# Mutations in a minibinder against ZntR_2

The target is the ZntR_2 protein from Alphaproteobacteria.

Target sequence: MTERLDFKQMCARFDVTPRTLRHYEYIELLRPEREGRARFYGPREIARMTLILRGRKFGFSLEEIRQWLELYDADPEGRTQMETWVRLADRQLAELDERRRHLDEAIAELRALRDDVASNLTK

Starting binder sequence: SQWNIMDINLFFRIYKLAKKGLEEGISLEKEMEKLAKKMSPEAQELYKEFAKYVKEKPGLTLKELEDRFYEILIEYLKLMDQ

The predicted pose of the binder on its target:
Amino acid sequence: MTERLDFKQMCARFDVTPRTLRHYEYIELLRPEREGRARFYGPREIARMTLILRGRKFGFSLEEIRQWLELYDADPEGRTQMETWVRLADRQLAELDERRRHLDEAIAELRALRDDVASNLTK
Amino acid sequence: SQWNIMDINLFFRIYKLAKKGLEEGISLEKEMEKLAKKMSPEAQELYKEFAKYVKEKPGLTLKELEDRFYEILIEYLKLMDQ
């Protein structure tokens, strides 16, 4: 048997809550091995968790992440997966760019307000 | 560095070839090498570890092949992850 993590070790390894890890099992993003009531995560589930968390870091929904992961299993030539990934990435990049612009505007406004208040502190 | 999505795709295609070769008792090493040549240098080094394991492991089972493949993929993701 190759090395595997139990439920608590999986949560600690990936810094996720038990609720999150149970949710991923419930929606079948992860399929741990069961031994009685215990759950175990081998290399496949560890690799999948790594990919899941990267997709979440980019802001993809869990269903978008599922779609992408499933294409690895179903698309032996890889073209549909690559096309799907590009479409998802373009949509998410546009959303992230918009958030960045809003953040930049907020920073500029706060800096201007801060500077104005600071200039009025001399009496 | 960043994950190369092409490398991940190629790893899975190589895995499917290795699995087919094991199931059918044939060597698909030349086919796997063609795919590996398209990979980044970092991924090619990990492919070499995988290919050596597949070639040299006596009595290789499908479970052992699967476990080794995903171990290699984990190493790739760690290497490329900040």

All structures and effects described here are computed predictions, and none has been confirmed by experiment.

## Binder helices 1 and 4

Trial 1 makes the mutations F69H and L77M in binder helix 4. F69 has no stable contact with the target, while L77 rests against target T50 and L51. Adding the pair is predicted to make binding tighter. M77 keeps both contacts and also reaches target A47, H69 has no stable partner, and binder W3 loses touch with T50. The longer, flexible methionine may cover this largely nonpolar surface better, although either mutation could be responsible. The variant becomes the parent sequence, the best design so far, on which trials are built until another improves on it.

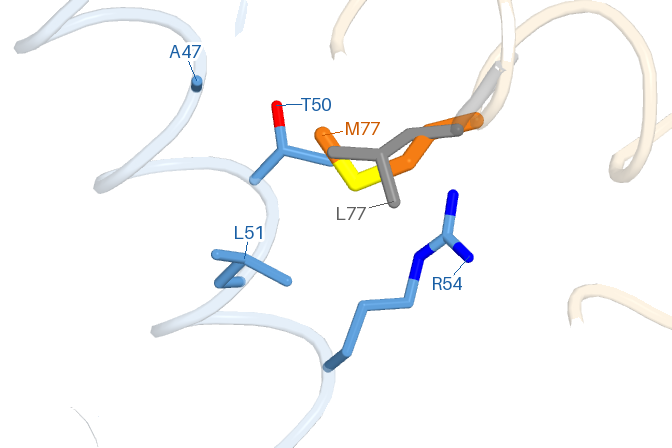
L77M beside target A47, T50, L51 and R54, with the old side chain in gray, the new one in orange and target residues in blue. Dashes in these pictures mark polar contacts in a single prediction; the text counts only contacts that most of the models share.

Trial 2 introduces R13M and K16E in helix 1. Binder R13 lies against target E77 and hydrogen bonds to its backbone, while K16 touches target D73 and bonds to the backbone of Y72 and D75. With both mutations in place, predicted binding is far weaker than for the parent sequence. M13 still touches E77, but these hydrogen bonds disappear, E16 sits near the like-charged D73, and binder I5, I8 and N9 lose contacts. This acidic stretch of the target probably suits positive side chains that can donate hydrogen bonds. Both mutations are discarded.

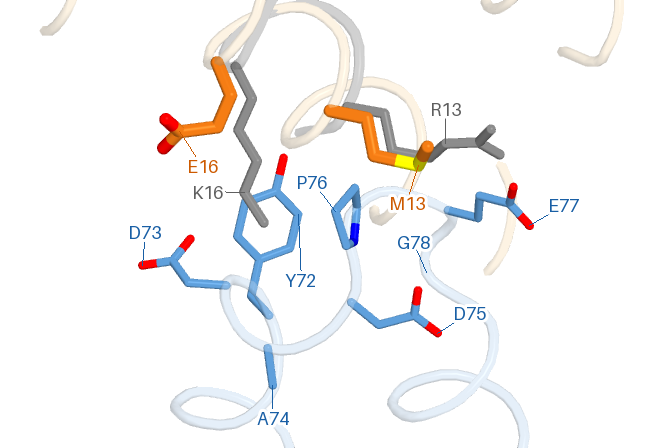
R13M and K16E beside target residues Y72 through G78.

Trial 3 combines F12S in helix 1 with D67L in helix 4. F12 leans on target Y72, and D67 on target T2 and P43. With these introduced, the computed affinity holds about steady. L67 keeps the same partners, while S12 still touches Y72 and bonds to its backbone. Binder H69 and Y70 also engage Y72, and binder R13 reaches target G78. The new contacts may compensate for the missing phenyl ring. The parent sequence stays unchanged.

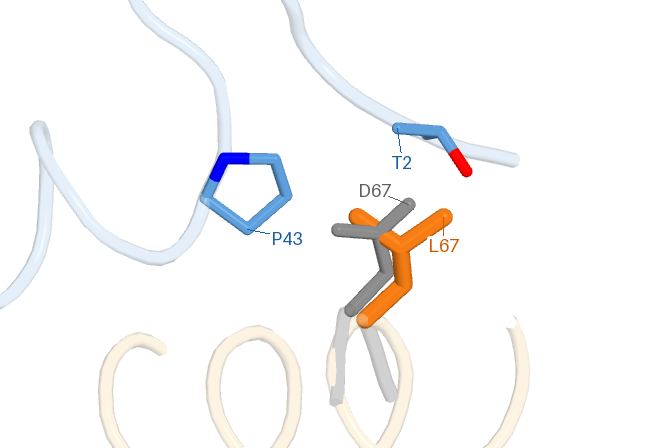
D67L beside target T2 and P43.

## The patch around target W85 and the helix 4 face

Trial 4 tests I5T in helix 1 and L73F in helix 4. I5 sits against target W68, M82 and W85, whereas L73 only grazes target A47. Modelled binding by this variant trails that of the parent sequence. T5 has no stable contact, F73 meets target A47 and L51, and binder K16 trades its backbone bond to target Y72 for one to A74. Leaving the W85 patch without a partner may cost more than F73 supplies. Neither mutation is kept.

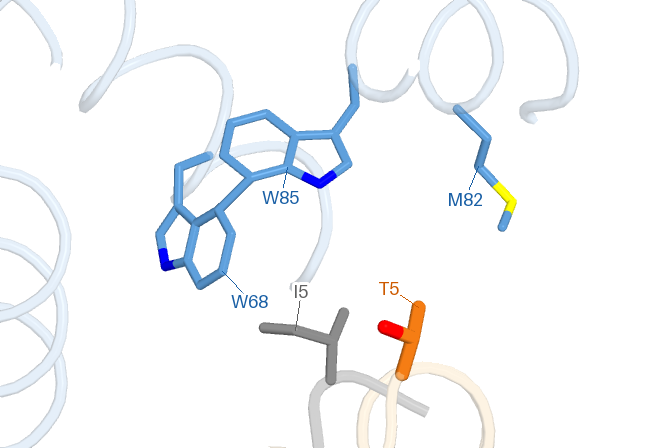
I5T beside target W68, M82 and W85.

Trial 5 shortens two acidic side chains in helix 4 through E66D and E71D. E66 brushes target R44, and E71 touches target P43 and hydrogen bonds to target T2. Adding these mutations is expected to make binding weaker. D66 has no stable contact, D71 retains only P43, and binder K16 loses its bond to target Y72 and its contact with D73. Aspartate preserves the charge but may be too short to reach T2, and it is generally less favorable in a helix. The parent sequence is retained.

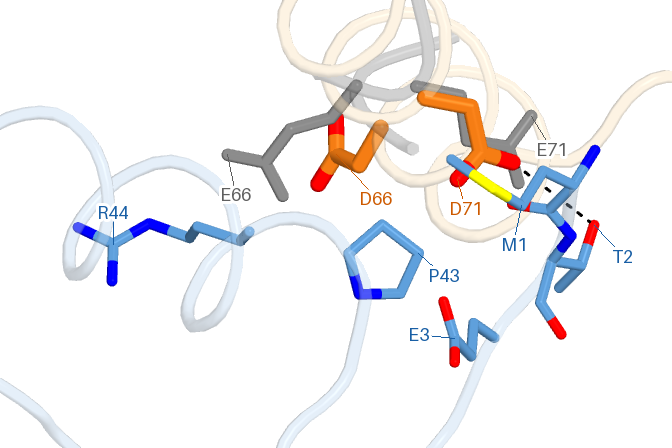
E66D and E71D beside target M1, T2, E3, P43 and R44.

Trial 6 pairs I5D with F12G, both in helix 1. I5 contacts target W68, M82 and W85, and F12 contacts target Y72. With the pair in place, predicted binding is stronger than for the parent sequence. D5 forms a salt bridge with target R54 and both touches and hydrogen bonds to W85, while the G12 backbone bonds to Y72. Binder I8, R13 and K16 gain contacts with target W68, G78 and D75, respectively. The patch looks hydrophobic, yet its neighboring arginine and indole NH can satisfy a carboxylate, and removing the ring at 12 may let the helix settle closer. The two contributions cannot be separated, and both mutations enter the new parent sequence.

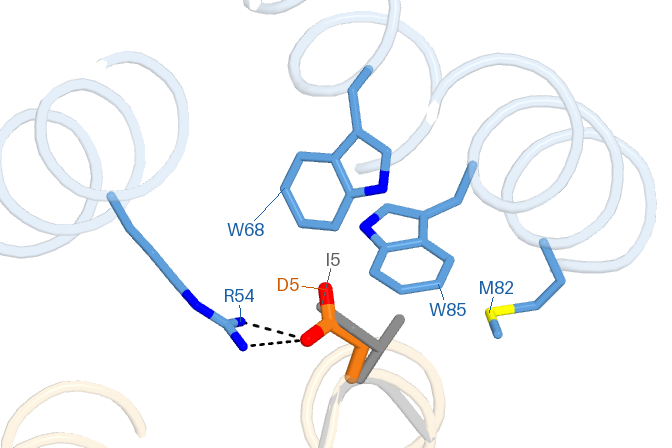
I5D beside target R54, W68, M82 and W85.

Trial 7 makes D5W and D67V. Binder D5 has the salt bridge to target R54 and the hydrogen bond to W85, while D67 touches target P43. With these mutations introduced, the modelled affinity stays about level. W5 spreads across target L51, R54, W68 and W85, and V67 touches target T2 instead of P43. A broad aromatic surface may repay the lost polar interactions, suggesting a second way to occupy this site. The parent sequence keeps both aspartates.

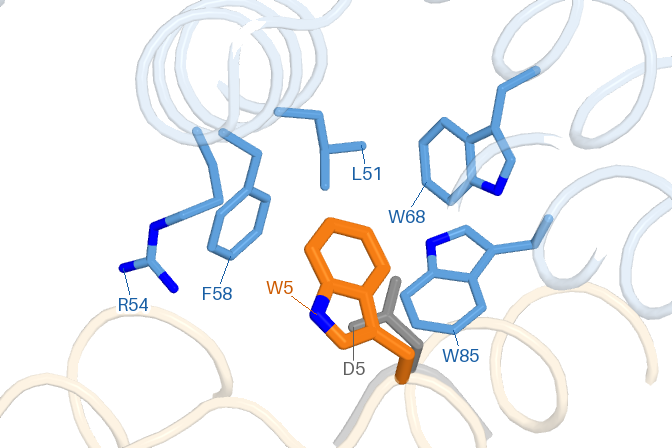
D5W beside target L51, R54, F58, W68 and W85.

Trial 8 applies I8V and K16R to helix 1. I8 rests on target W68 and Y72, while K16 bonds to the backbone of target Y72 and D75 and touches D73 and D75. Predicted binding by the variant resembles that of the parent sequence. V8 keeps both aromatic partners, R16 keeps the hydrogen bonds without the packing, and the binder W3 backbone gains a bond to target R54. Each substitution preserves the chemical character of its position, which probably explains the similarity. Neither is carried forward.

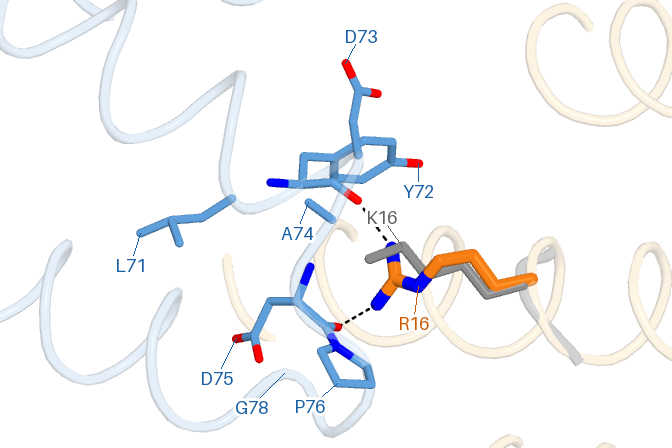
K16R beside target residues L71 through P76 and G78.

Trial 9 restores two starting residues with D5I and H69F. Binder D5 engages target R54 and W85, and H69 now hydrogen bonds to target Y72. Adding these reversions is predicted to make binding much weaker. I5 returns to target W68, M82 and W85, F69 hardly reaches Y72, and the contacts that binder I8, R13 and K16 gained in trial 6 disappear. Neither new side chain can form a salt bridge or hydrogen bond, a likely source of the loss. D5 and H69 remain in the parent sequence.

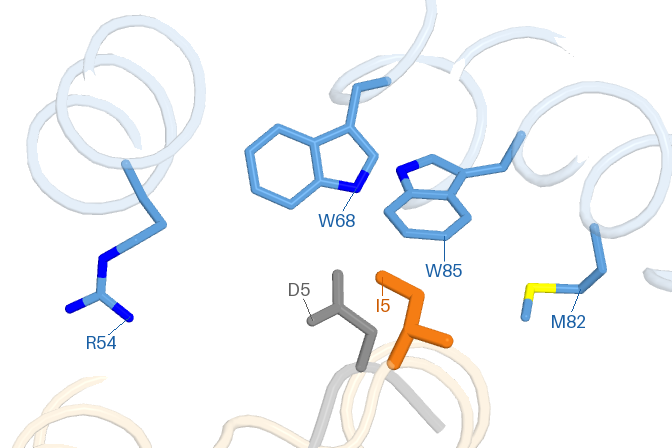
D5I beside target R54, W68, M82 and W85.

## The C-terminal half of helix 4 and the surroundings of target R54

Trial 10 tests E75K alone, at a helix 4 position with no stable target contact. With it in place, computed binding is about the same as for the parent sequence. K75 finds no partner either, so the charge here appears to matter little. The mutation is not retained.

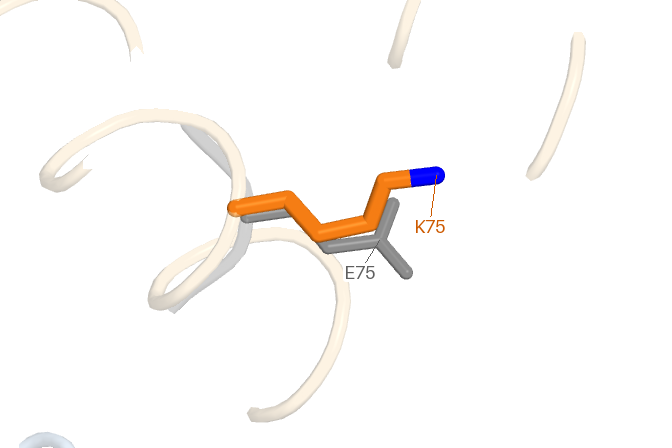
E75K, with no target residue close enough to be drawn.

Trial 11 makes the single mutation D81L near the end of helix 4. D81 forms a salt bridge with target R54 in the starting design but has no stable contact in the parent sequence. With D81L introduced, the predicted affinity rises. L81 makes no stable contact itself. However, binder Q2 now touches and hydrogen bonds to R54, the W3 backbone also bonds to R54, and binder K16 stops packing against target D75. The benefit appears indirect: leucine may stabilize the helix end, or removing the acid may free R54 for the binder's N-terminal loop. D81L joins the parent sequence.

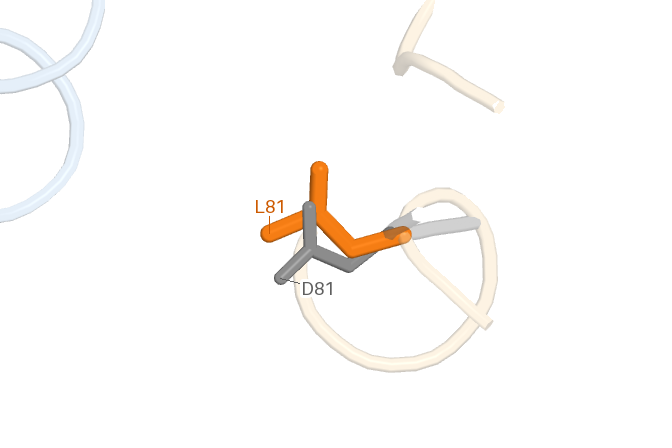
D81L, with no target residue near enough to appear.

Trial 12 combines D5I with D67N. Binder D5 pairs with target R54 and touches W85, while D67 lies against target T2 and P43. Modelled binding by this variant falls short of that of the parent sequence. N67 keeps the same neighbors, I5 contacts target W68, M82 and W85, and binder N9 gains packing against target G78. The salt bridge is gone, along with Q2 packing and the W3 bond at R54 and the binder I8 contact with W68. Together with trial 9, this suggests that isoleucine serves position 5 less well than aspartate, although neither trial isolates it. The variant is set aside.

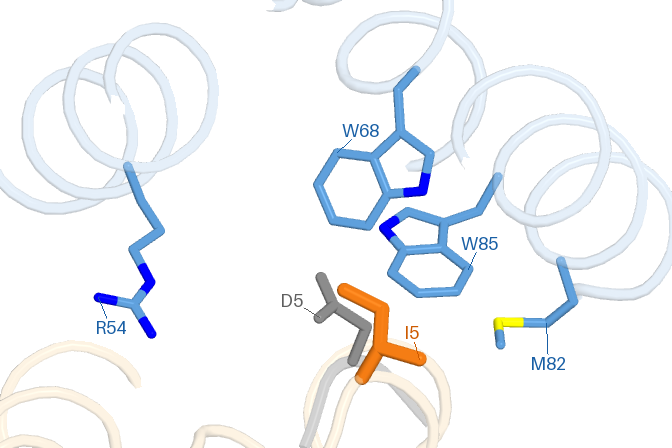
D5I beside target R54, W68, M82 and W85.

Trial 13 introduces E71Y and M77L in helix 4. E71 bonds to target T2 and touches P43, while M77 spans target A47, T50 and L51. Adding the pair is expected to make binding far weaker. Y71 only skims target M1 and P43, L77 no longer reaches A47, and binder Q2 and W3 lose their hydrogen bonds to target R54. The result fits a preference for glutamate at 71, as in trial 5, and for methionine at 77, as in trial 1, without showing which matters more. Both mutations are dropped.

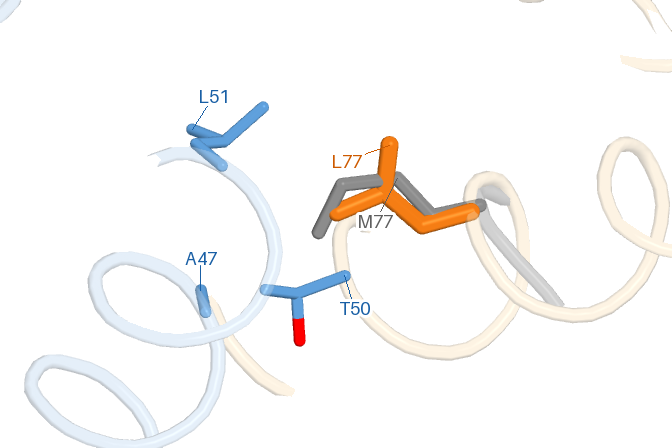
M77L beside target A47, T50 and L51.

## The N-terminal loop and its neighboring helices

Trial 14 tests Q2M in the binder's N-terminal loop with K16R in helix 1. Q2 touches and bonds to target R54, and K16 bonds to the backbone of target Y72 and D75. With both in place, predicted binding is much weaker than for the parent sequence. R16 preserves its bonds, but M2 has no stable contact and binder W3 loses its bond to R54. Because K16R is tolerated alongside I8V in trial 8, the likelier cause is Q2M, which removes an amide able to accept a hydrogen bond from arginine. The parent sequence stands.

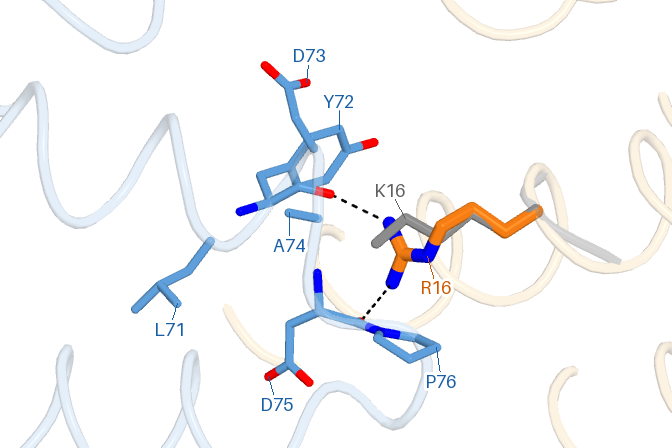
K16R beside target residues L71 through P76.

Trial 15 makes Q2T and I74R. Binder Q2 engages target R54, while I74 in helix 4 nestles against target P43, I46 and A47. With these introduced, the computed affinity falls sharply. The threonine maintains both the packing and the bond to R54. R74 keeps only I46 and approaches the like-charged target R13, which binder K78 no longer sits near. Placing a positive charge on a nonpolar patch beside another arginine is the more plausible cause. Neither mutation is adopted.

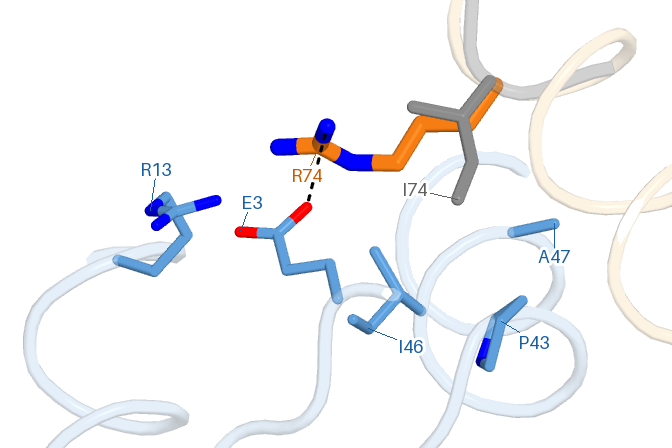
I74R beside target E3, R13, P43, I46 and A47.

Trial 16 combines D5N and N9H in helix 1. D5 pairs with target R54 and touches W85, while N9 bonds to target Q81 and the G78 backbone and touches M82. Predicted binding by the variant lags far behind that of the parent sequence. N5 has no stable contact, and H9 bonds to Q81 and touches it and W68 but loses G78 and M82. Binder Q2 leaves R54, and W3 shifts from target T50 toward G55 and F58, bonding to the L51 backbone. Both the lost charge at 5 and the extra bulk at 9 could disturb this end of the binder. The parent sequence is unchanged.

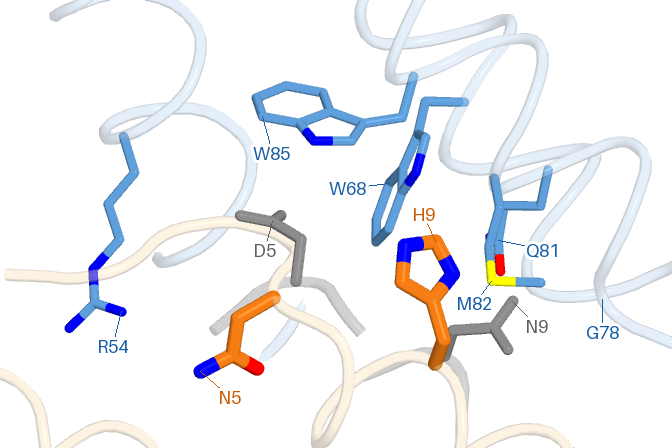
D5N and N9H beside target R54, W68, G78, Q81, M82 and W85.

Trial 17 pairs W3Q with K16V. Binder W3 covers target T50, L51 and R54, with a backbone bond to R54, and K16 bonds to the backbone of target Y72 and D75. Adding these mutations is predicted to weaken binding greatly. Q3 has no stable contact, Q2 loses R54, and V16 touches target D73 and P76 without hydrogen bonding. New contacts from binder Y15, H69 and Y70 to target Y72 or D73 apparently cannot replace an aromatic anchor and a charged hydrogen bond donor. The variant is discarded.

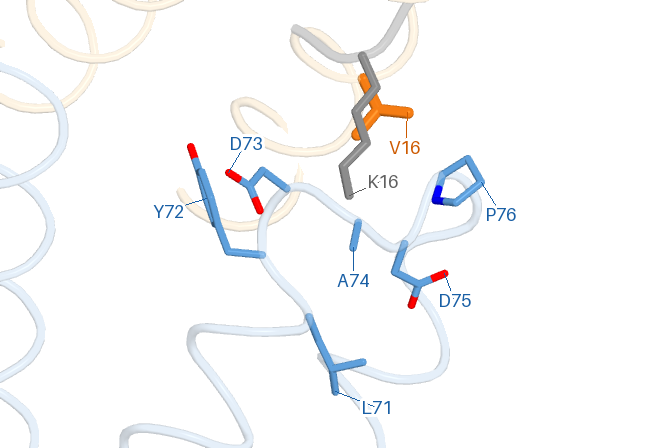
K16V beside target residues L71 through P76.

Trial 18 tests N9H alone. Binder N9 bonds to target Q81 and the G78 backbone and touches M82. With N9H in place, modelled binding is far weaker than for the parent sequence. H9 touches target W68, Q81 and M82 and keeps the Q81 bond, but the G78 bond is lost. Binder Q2 also leaves target R54, and W3 leaves L51. The larger ring probably displaces the start of helix 1 and its loop. N9H is thus sufficient for a large predicted loss, so trial 16 says little about D5N. N9 is retained.

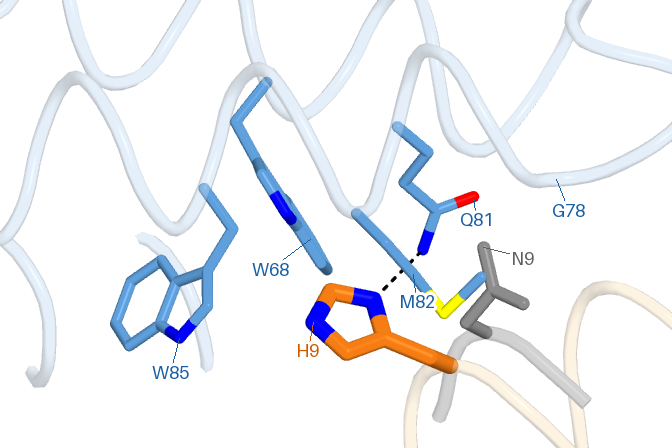
N9H beside target W68, G78, Q81, M82 and W85.

## The interface as a whole

The best design is the parent sequence established in trial 11, carrying I5D, F12G, F69H, L77M and D81L. It is predicted to bind far better than the starting design, and its interface is modelled with confidence.

Final binder sequence: SQWNDMDINLFGRIYKLAKKGLEEGISLEKEMEKLAKKMSPEAQELYKEFAKYVKEKPGLTLKELEDRHYEILIEYMKLMLQ

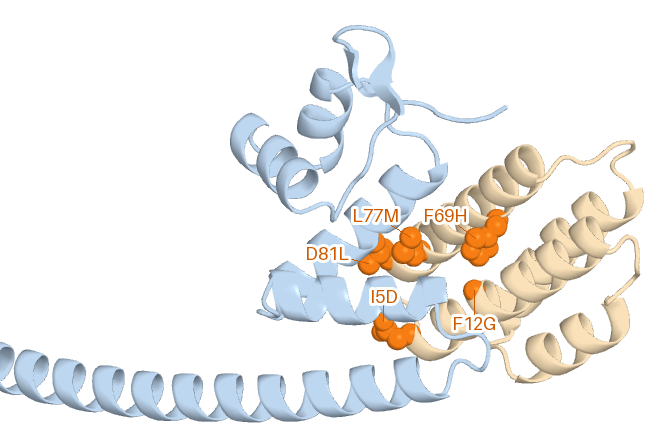
The final complex, with the target in pale blue, the binder in pale orange and side chains that differ from the start as orange spheres.

Around target R54, the predictions favor a hydrogen bond acceptor at binder position 2, tryptophan at 3 and aspartate at 5, where tryptophan also appears workable. Along helix 1, they favor a small aliphatic residue at 8 against target W68 and Y72, and a compact asparagine at 9 between target G78, Q81 and M82. Position 12 needs no large side chain. Positive hydrogen bond donors at 13 and 16 suit the target's acidic stretch from D73 to E77.

On helix 4, the favored arrangement places Y70, I74 and M77 over the largely nonpolar target surface from P43 to L51, with H69 bonding to target Y72 and E71 to target T2. Binder K63 adds a salt bridge to target E33, although no trial tests it. Positions 67 and 75 appear permissive, and leucine is preferred to aspartate at 81 despite making no stable contact.

The predictions argue most directly against histidine at 9. With less certainty, because the mutations come in pairs, they also disfavor an acid or valine at 16, arginine at 74, a shorter or aromatic residue at 71, and changes that detach the N-terminal loop from target R54.